The target is a DUF642 domain-containing protein from the Telluria group.

Target sequence: MKTFLQSLSGAALVLAMASVQATPSVSNAGFETGDFSDWTLSGDADHNLVSGDLPYDGSYSAVFGQSGSAATLSQTLATDAGHNYIVSFWLANLGGSVNNDSTINSVEVLTNDHSIWLYQDKTASDYTKYSLQFTADSANTVLAFKLRHDETFWLLDNVTVIPSIPEPASWLMLGAGLGLLALQRRRS

Starting minibinder: MDIIQRILIRFLKALLDKVRSEDAKKEISELEEKIEEMAEKGEDSVDLDDFIEELEQIKKKEKNKEKIEKALDSIGDVLDKIARRKEKK

Co-folded model of the target and the binder:
């Protein structure tokens, strides 16, 4: 009885520990330094900046208006080869025409130069959360955003990367346990 | 420099490429310089009514008024969207 309960608790703890991967650290993820510290930016400073005007969260967001070509924002993350991850970010399109001949706009997300998402030629939108899966192929993953906006600006905030954990049976067991507790509370 | 000032400068640079009158080009450049001076002084906002009025004066000097009128409508729509986002905060 004690050995079975200790083994089940030990197995559950080991399974929980084995299923939890180290979360990659995205440095300056919300641009709260007020600049692109810890990111590598290509593109000009007049059109690609960190601004306090229209953050999703906190005090700052990144703003991208590179025209004619894309600016690239990148950061190298520590990952585990063969593991799955979810990159999430908040993105807004200011949209609109400001009397430019070109209406091209795009955001591309890449991991180690492999495109995992292309979003282009969109109209104005409020901040929307996007979540993308990728499989790391090495201990280091270069996460890159390529952003072009020939009319106005993209706004980017709160870039996160977390391990993609399959939905474990433990969530079902947790839900059943909470349900049983709720039923016991109603009868008491 | 705030986002509104950057949008206005981008708009003025695009308009400068489409305007043919040398007097209109000069006034557009002077308006851009005014916005840059405001940014250097730490002044965050442009008085949008004054900005639109100056564009209306430039429109009077330009033969191709239809392009300037379309441009004014477009910048107004963008600025309205920004104002709505700031109110949601």
């Amino acid at each position: 009885m004690k050995t079975f309960l200790q083994s089940l608790s030990g197995a559950a703890l080991v399974l929980a520990m084995a299923s939890v991967q180290a979360t990659p650290s995205v440095s300056n993820a919300g641009f709260e330094t007020g600049d692109f510290s810890d990111w590598t930016l290509s593109g000009d400073a007049d059109h690609n900046l960190v601004s306090g005007d229209l953050p999703y969260d906190g005090s700052y967001s990144a703003v991208f208006g590179q025209s004619g070509s894309a600016a690239t924002l990148s950061q190298t993350l520590a990952t585990d080869a063969g593991h799955n991850y979810i990159v999430s970010f908040w993105l807004a399109n200011l949209g609109g025409s400001v009397n430019n001949d070109s209406t091209i706009n795009s955001v591309e997300v890449l991991t180690n130069d492999h495109s995992i998402w292309l979003y282009q030629d969109k109209t104005a939108s409020d901040y929307t959360k996007y979540s993308l899966q990728f499989t790391a192929d090495s201990a280091n993953t270069v996460l890159a955003f390529k952003l072009r906006h020939d009319e106005t600006f993209w706004l980017l905030d709160n870039v996160t990367v977390i391990p993609s954990i399959p939905e474990p049976a433990s969530w079902l067991m947790l839900g059943a346990g909470l349900g049983l507790l709720a039923l016991q509370r109603r009868r008491s | 420099m705030d986002i509104i000032q950057r949008i206005l400068i981008r708009f003025l640079k695009a308009l400068l490429d489409k305007v043919r009158s040398e007097d209109a080009k000069k006034e557009i450049s002077e308006l851009e310089e005014k916005i840059e001076e405001m940014a250097e002084k730490g002044e965050d906002s442009v008085d949008l009514d004054d900005f639109i009025e100056e564009l209306e004066q430039i429109k009077k000097k330009e033969k191709n008024k239809e392009k300037i009128e379309k441009a004014l409508d477009s910048i107004g729509d963008v600025l309205d969207k920004i104002a709505r986002r700031k109110e949601k905060k």

All structures and binding changes here are computed predictions, not lab measurements.

## Trial 1: Arg6 and Lys18

Problem: In the binder's first helix, Arg6 hydrogen-bonds to the backbone of target Asp46 and rests on Leu49, while Lys18 forms a salt bridge with target Asp101. How would Arg6→Tyr with Lys18→Ile change the interaction?

Solution: It is predicted to weaken, so the starting design remains the incumbent, our best so far. Tyr6 meets target His47, Phe153 and the Gly65 backbone instead, and Ile18 finds no steady partner. An awkward ring or the lost salt bridge could be responsible.

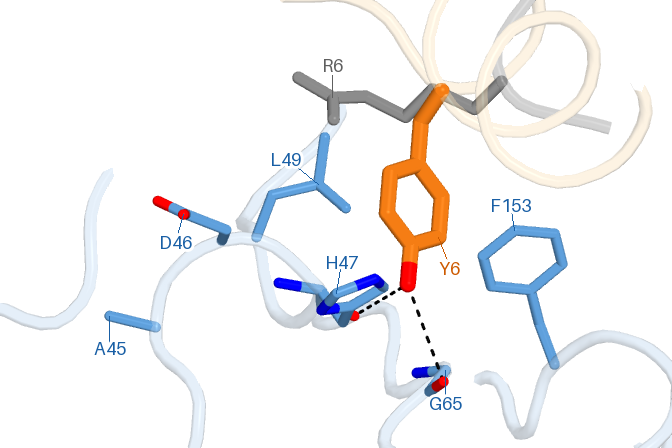
Arg6→Tyr near target Asp46, His47, Leu49 and Phe153, with the old side chain gray, the new one orange and target residues blue. Only one of the repeated predictions is pictured each time, with dashes for its possible hydrogen bonds; the description keeps to bonds found in a majority of the models.

## Trial 2: Arg10, Ala71 and Arg85

Problem: Binder Arg10 hydrogen-bonds to the backbone of target Gly65, His149 and Thr152. In the binder's fourth helix, Ala71 touches target Asn99, and Arg85 bonds to target Ser125 and Asp126. If we make Arg10→Gln, Ala71→His and Arg85→Gly, do we lose affinity?

Solution: Yes, predicted affinity falls. The binder cannot be placed reliably, so no single swap can be blamed, though glycine removes a side chain and tends to destabilize helices.

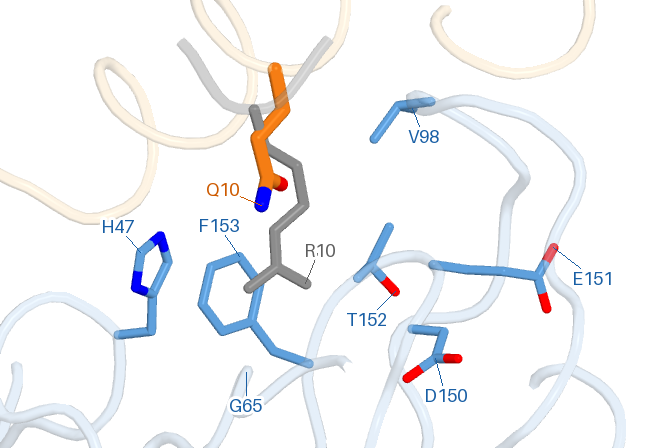
Arg10→Gln near target Gly65, Glu151 and Thr152.

## Trial 3: Arg6, Ile82 and Lys89

Problem: Binder Arg6 contacts target Asp46 and Leu49, Ile82 sits against target Leu54 and Leu94, and the tail residue Lys89 grazes target Pro55. Is combining Arg6→Glu, Ile82→Glu and Lys89→Leu likely to harm binding?

Solution: Yes, predicted binding drops sharply, and the binder's position becomes uncertain. Plausibly, Glu82 puts a charge against greasy leucines while Glu6 repels target Asp46.

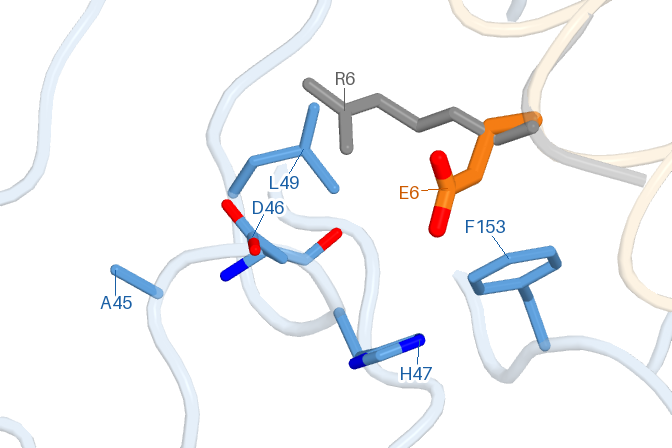
Arg6→Glu near target Asp46, Leu49 and Phe153.

## Trial 4: Lys81

Problem: Lys81, in the binder's fourth helix, leans on target Ala124. With Lys81→Arg, is binding tightened or loosened?

Solution: Tightened, by the look of the prediction, and this becomes the incumbent. Arg81 keeps the same partner, while binder Arg10 shifts from target Val98 to Glu151 and binder Val78 reaches target Ser97. The contacts offer no clear explanation for the gain.

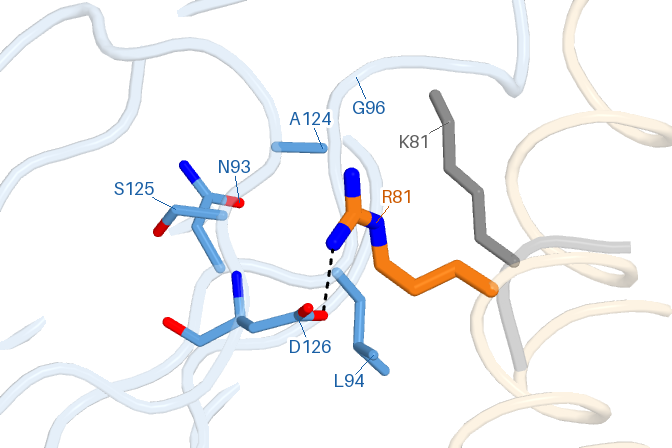
Lys81→Arg near target Leu94, Ala124 and Asp126.

## Trial 5: Arg6

Problem: Binder Arg6 now lies against target Leu49 and Phe153, still bonding to the Asp46 backbone. Does the Arg6→Leu variant show enhanced affinity over the incumbent?

Solution: No, predicted affinity is comparable, and the incumbent stays. Leu6 loses the hydrogen bond but keeps both hydrophobic partners, suggesting that arginine's carbon chain matters more here than its charged tip.

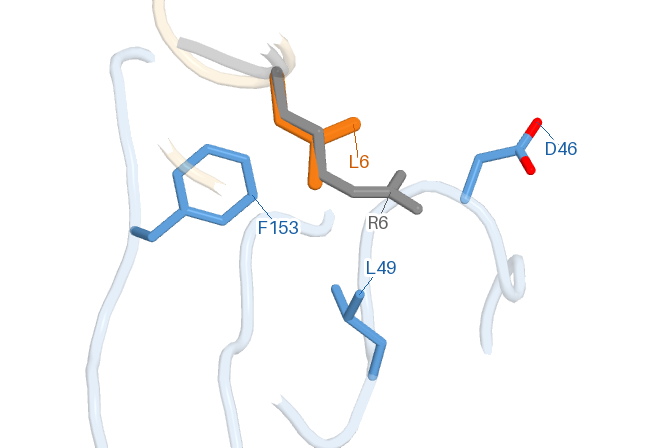
Arg6→Leu near target Asp46, Leu49 and Phe153.

## Trial 6: Arg10 and Arg81

Problem: Binder Arg10 bonds to the backbone of target Gly65, His149 and Thr152, and Arg81 touches target Ala124. Would you keep or drop a variant with Arg10→Tyr and Arg81→Lys?

Solution: Drop it; predicted binding suffers badly, and no dependable arrangement emerges. The starting design docked with Lys81, so Tyr10 is the likelier culprit. Its rigid ring probably fits poorly among those backbone groups.

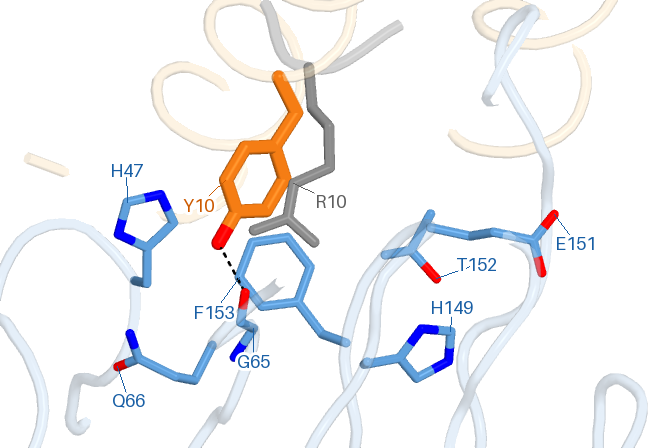
Arg10→Tyr near target Gly65, His149 and Thr152.

## Trial 7: Ala71

Problem: Ala71, in the binder's fourth helix, only brushes target Ser97. How would Ala71→Val change the interaction?

Solution: It is predicted to strengthen, and Val71 joins Arg81 in the incumbent. The valine makes just a light contact with target Val98, but binder Phe11 and Val78 now meet target Thr152, and Arg85 bonds to the target's Pro55 backbone. The extra bulk may subtly reseat the binder.

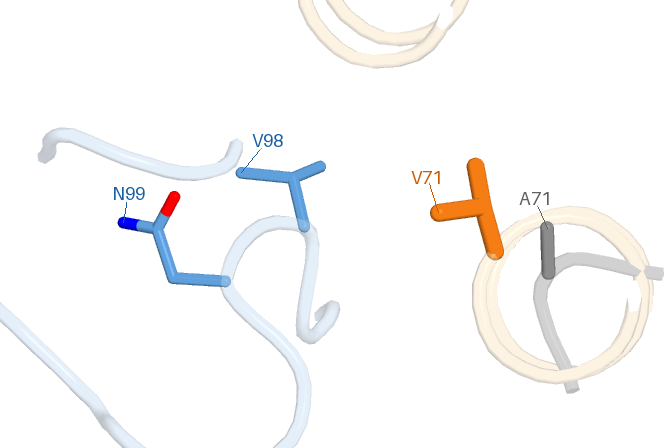
Ala71→Val near target Val98 and Asn99.

## Trial 8: Arg6, Arg10 and Arg85

Problem: These binder arginines all hydrogen-bond to target backbone: Arg6 at Asp46, Arg10 at Gly65, His149 and Thr152, and Arg85 at Pro55 and Tyr56. If we make Arg6→His, Arg10→Thr and Arg85→Asp, do we lose affinity?

Solution: Yes, predicted affinity falls steeply, leaving no trustworthy docking. Threonine may be too short to reach its site, and aspartate may suit the acidic target surface poorly, but the effects cannot be separated.

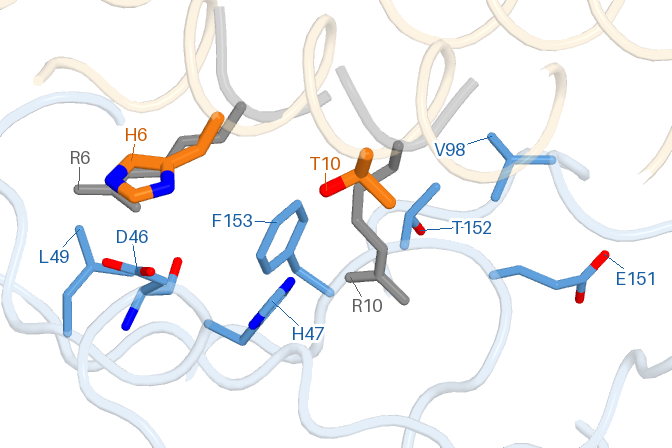
Arg10→Thr and Arg6→His near target Asp46, Leu49, Thr152 and Phe153.

## Trial 9: Lys89

Problem: The binder's terminal Lys89 skims target Pro55. Is Lys89→Arg likely to harm binding?

Solution: No, it is predicted to be neutral, and the incumbent stands. Arg89 holds no lasting contact, so in this design the tail probably contributes little.

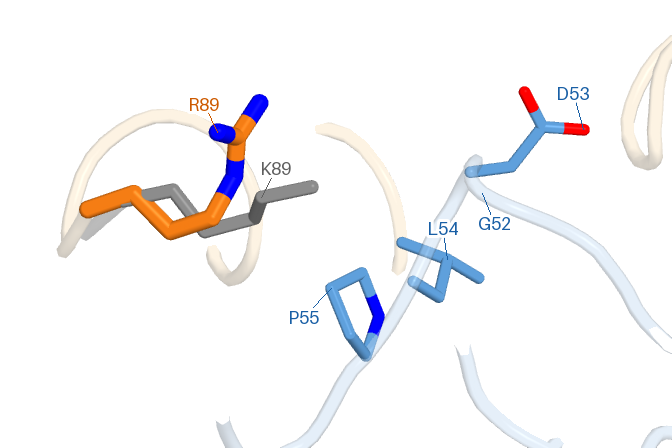
Lys89→Arg near target Asp53, Leu54 and Pro55.

## Trial 10: Lys70 and Val78

Problem: In the binder's fourth helix, Lys70 touches target Asn100 and forms a salt bridge with Asp101, while Val78 rests on target Thr152. With Lys70→Leu and Val78→His, is binding tightened or loosened?

Solution: Greatly loosened, according to the prediction. Leu70 gives up the salt bridge. His78 hydrogen-bonds to the backbone of target Leu94, Gly95 and Gly96, but binder Arg85 loses its bonds to target Pro55 and Tyr56. The larger histidine may wedge the helix out of position, despite its new contacts.

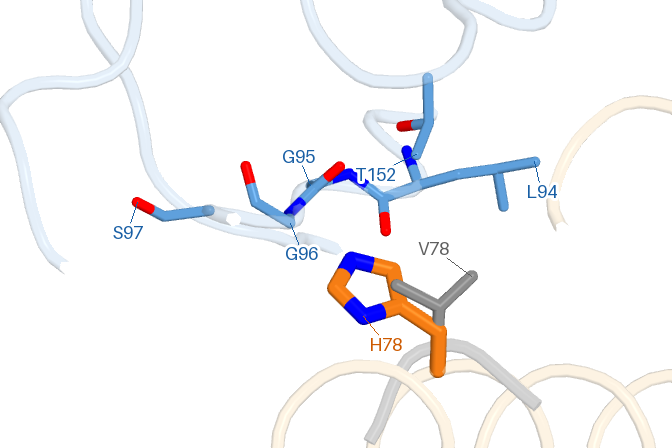
Val78→His near target Leu94, Gly95, Gly96 and Thr152.

## Trial 11: Arg6, Arg10, Ser74 and Arg85

Problem: Binder Arg6, Arg10 and Arg85 hold the backbone bonds described in trial 8, and Ser74 bonds to the backbone of target Ser97. Does a variant with Arg6→Met, Arg10→Gln, Ser74→Thr and Arg85→Val show enhanced affinity?

Solution: No, predicted affinity is comparable, so none is carried forward. Met6 touches target Phe153, Gln10 bonds to the target's Glu151 backbone, Thr74 meets target Gly96 and Val98, and Val85 retains arginine's contacts with target Leu54 and Tyr127. Nonpolar contact may offset the lost bonds. Gln10 is tolerated in this company, which cautions against blaming it alone for trial 2.

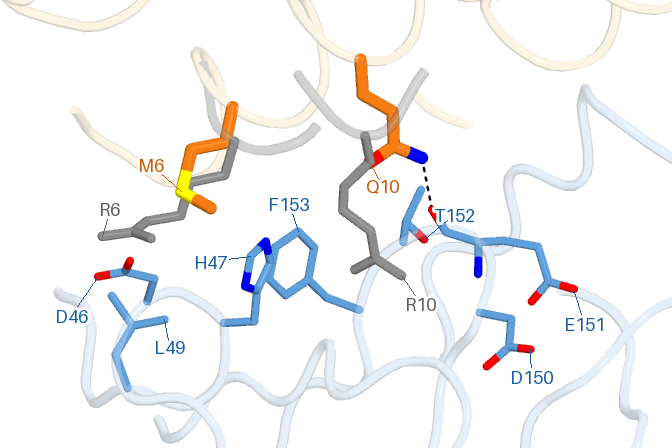
Arg10→Gln and Arg6→Met near target Leu49, Glu151 and Phe153.

## Trial 12: Arg6 again

Problem: Binder Arg6 still spans target Asp46, Leu49 and Phe153. Would you keep the Arg6→Phe variant or drop it?

Solution: Drop it; predicted binding suffers. Phe6 touches the same residues without the hydrogen bond, while binder Ile3 loses target Leu54 and Val78 loses target Thr152. Leucine did without that bond at no apparent cost, so the bulky ring is the likelier problem.

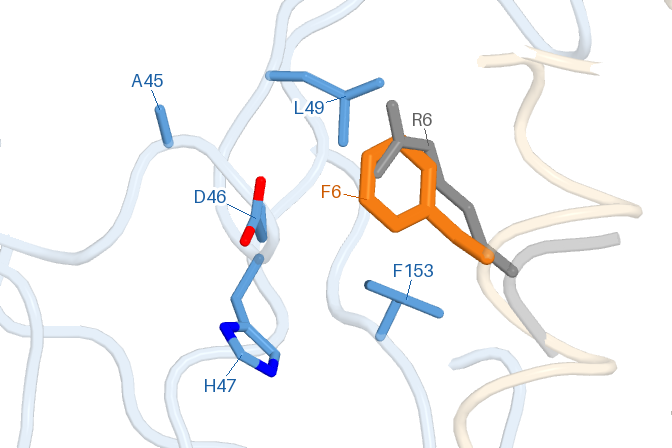
Arg6→Phe near target Asp46, Leu49 and Phe153.

## Trial 13: Asp2, Arg6, Arg85 and Lys89

Problem: Binder Asp2 grazes target Asp53, and Arg6 lies on target Leu49 and Phe153. Arg85 contacts target Leu54, Pro55, Tyr56 and Tyr127, and Lys89 brushes Pro55. How would Asp2→Arg, Arg6→Met, Arg85→Leu and Lys89→Arg change the interaction?

Solution: It is predicted to strengthen, and all four enter the incumbent. Arg2 bonds through its own backbone to target Asp53, and may also ease charge repulsion. Met6 keeps target Leu49 and Phe153, and Leu85 keeps target Leu54. Arg89, neutral alone, now bonds to the backbone of target Pro55 and Gly58, perhaps using room that Arg85 vacates. No swap can claim sole credit.

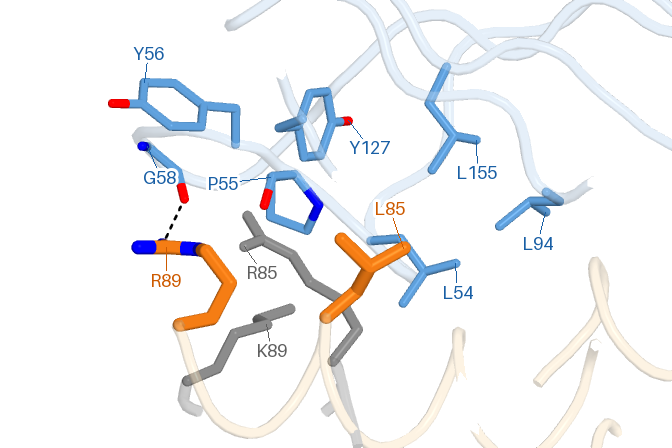
Arg85→Leu and Lys89→Arg near target Leu54, Pro55, Gly58 and Tyr127.

## Trial 14: Lys70

Problem: Binder Lys70 now makes only glancing contact with target Asn100. If we make Lys70→Ile, do we lose affinity?

Solution: No, predicted affinity holds level, and the incumbent is unchanged. Ile70 settles against target Val98 without evident benefit. This tolerance hints that His78 was the greater trouble in trial 10, although the surrounding design has changed.

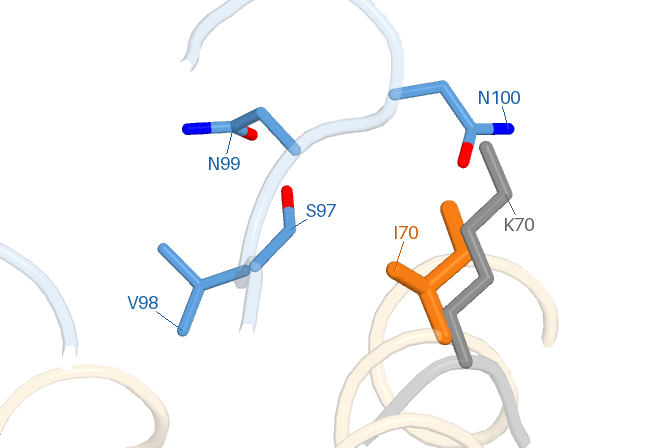
Lys70→Ile near target Val98, Asn99 and Asn100.

## Trial 15: Ile7 and Arg10

Problem: Binder Ile7 sits against target Thr152 and Phe153, and Arg10 bonds to the backbone of target Gly65, His149 and Thr152. Is Ile7→Val with Arg10→Lys likely to harm binding?

Solution: No, it is predicted to help, and both are carried forward. Val7 keeps its partners. Lys10 preserves the backbone bonds, adds one to target Ser67 and lies along target Glu151, Thr152 and Phe153. The slimmer pair may nestle in more closely, though neither swap is tested alone.

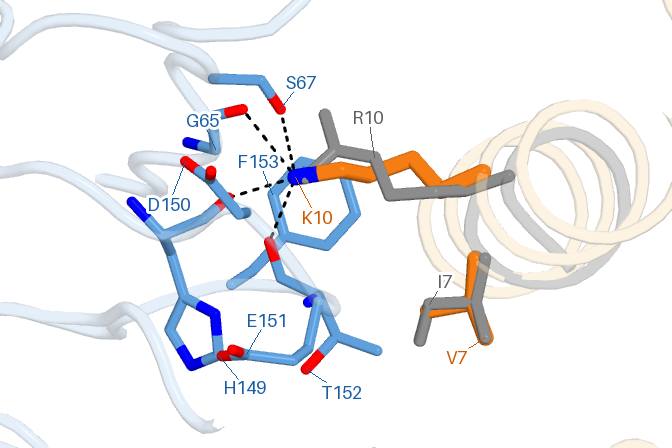
Arg10→Lys and Ile7→Val near target Gly65, Ser67, His149, Thr152 and Phe153.

## Trial 16: Lys67, Asp77 and Arg89

Problem: Lys67 and Asp77, in the binder's fourth helix, have no stable target partners, and Arg89 rests on target Pro55. With Lys67→Tyr, Asp77→Glu and Arg89→Gln, is binding tightened or loosened?

Solution: Tightened, in the prediction, giving a new incumbent. Tyr67 reaches target Val98, Gln89 touches target Pro55 and bonds to its backbone, and Glu77 stays unengaged. Either new contact could help, as could glutamate's greater preference for helices.

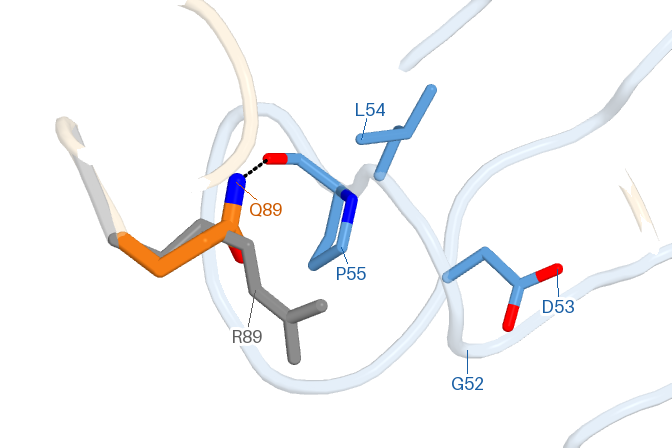
Arg89→Gln near target Asp53, Leu54 and Pro55.

## What this target wants

The best design overall comes from trial 16. It is predicted to bind far better than the start, with a confidently modelled interface.

Final sequence: MRIIQMVLIKFLKALLDKVRSEDAKKEISELEEKIEEMAEKGEDSVDLDDFIEELEQIKKKEKNKEYIEKVLDSIGEVLDRIARLKEKQ

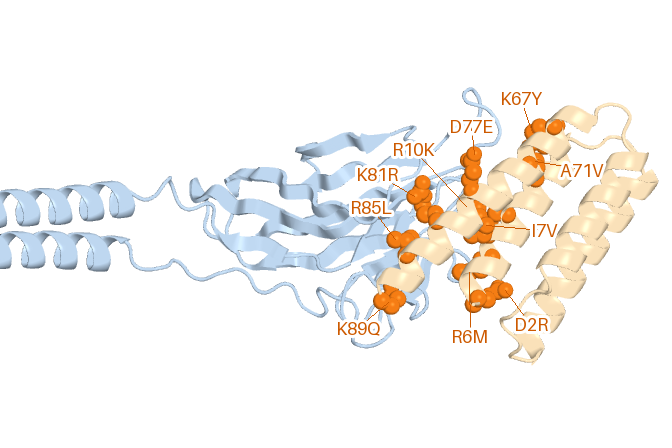
The whole final complex, with the target pale blue, the binder pale orange and side chains that differ from the start as orange spheres.

On the binder's first helix, the predictions favor a slender hydrogen-bond donor at position 10, with lysine reaching the backbone of target Gly65, His149 and Thr152. Around it they favor aliphatic side chains: Ile3 by target Leu54, Met6 over target Leu49 and Phe153, and Val7 against target Thr152 and Phe153.

On the fourth helix, they favor Val71 by target Val98, a compact Val78, and hydrophobic Ile82 and Leu85 against target Leu54. Arginine is preferred to lysine at 81, where it ends up in a salt bridge with target Asp126, as does binder Lys88. Arg2, Tyr67 and Gln89 fit the edges of the site, though each arrives alongside other swaps.

The predictions argue against an aromatic ring at binder position 6. Less certainly, since these come in combinations, they disfavor tyrosine or threonine at 10, histidine at 78, glycine at 85, and acidic side chains at 6, 82 and 85.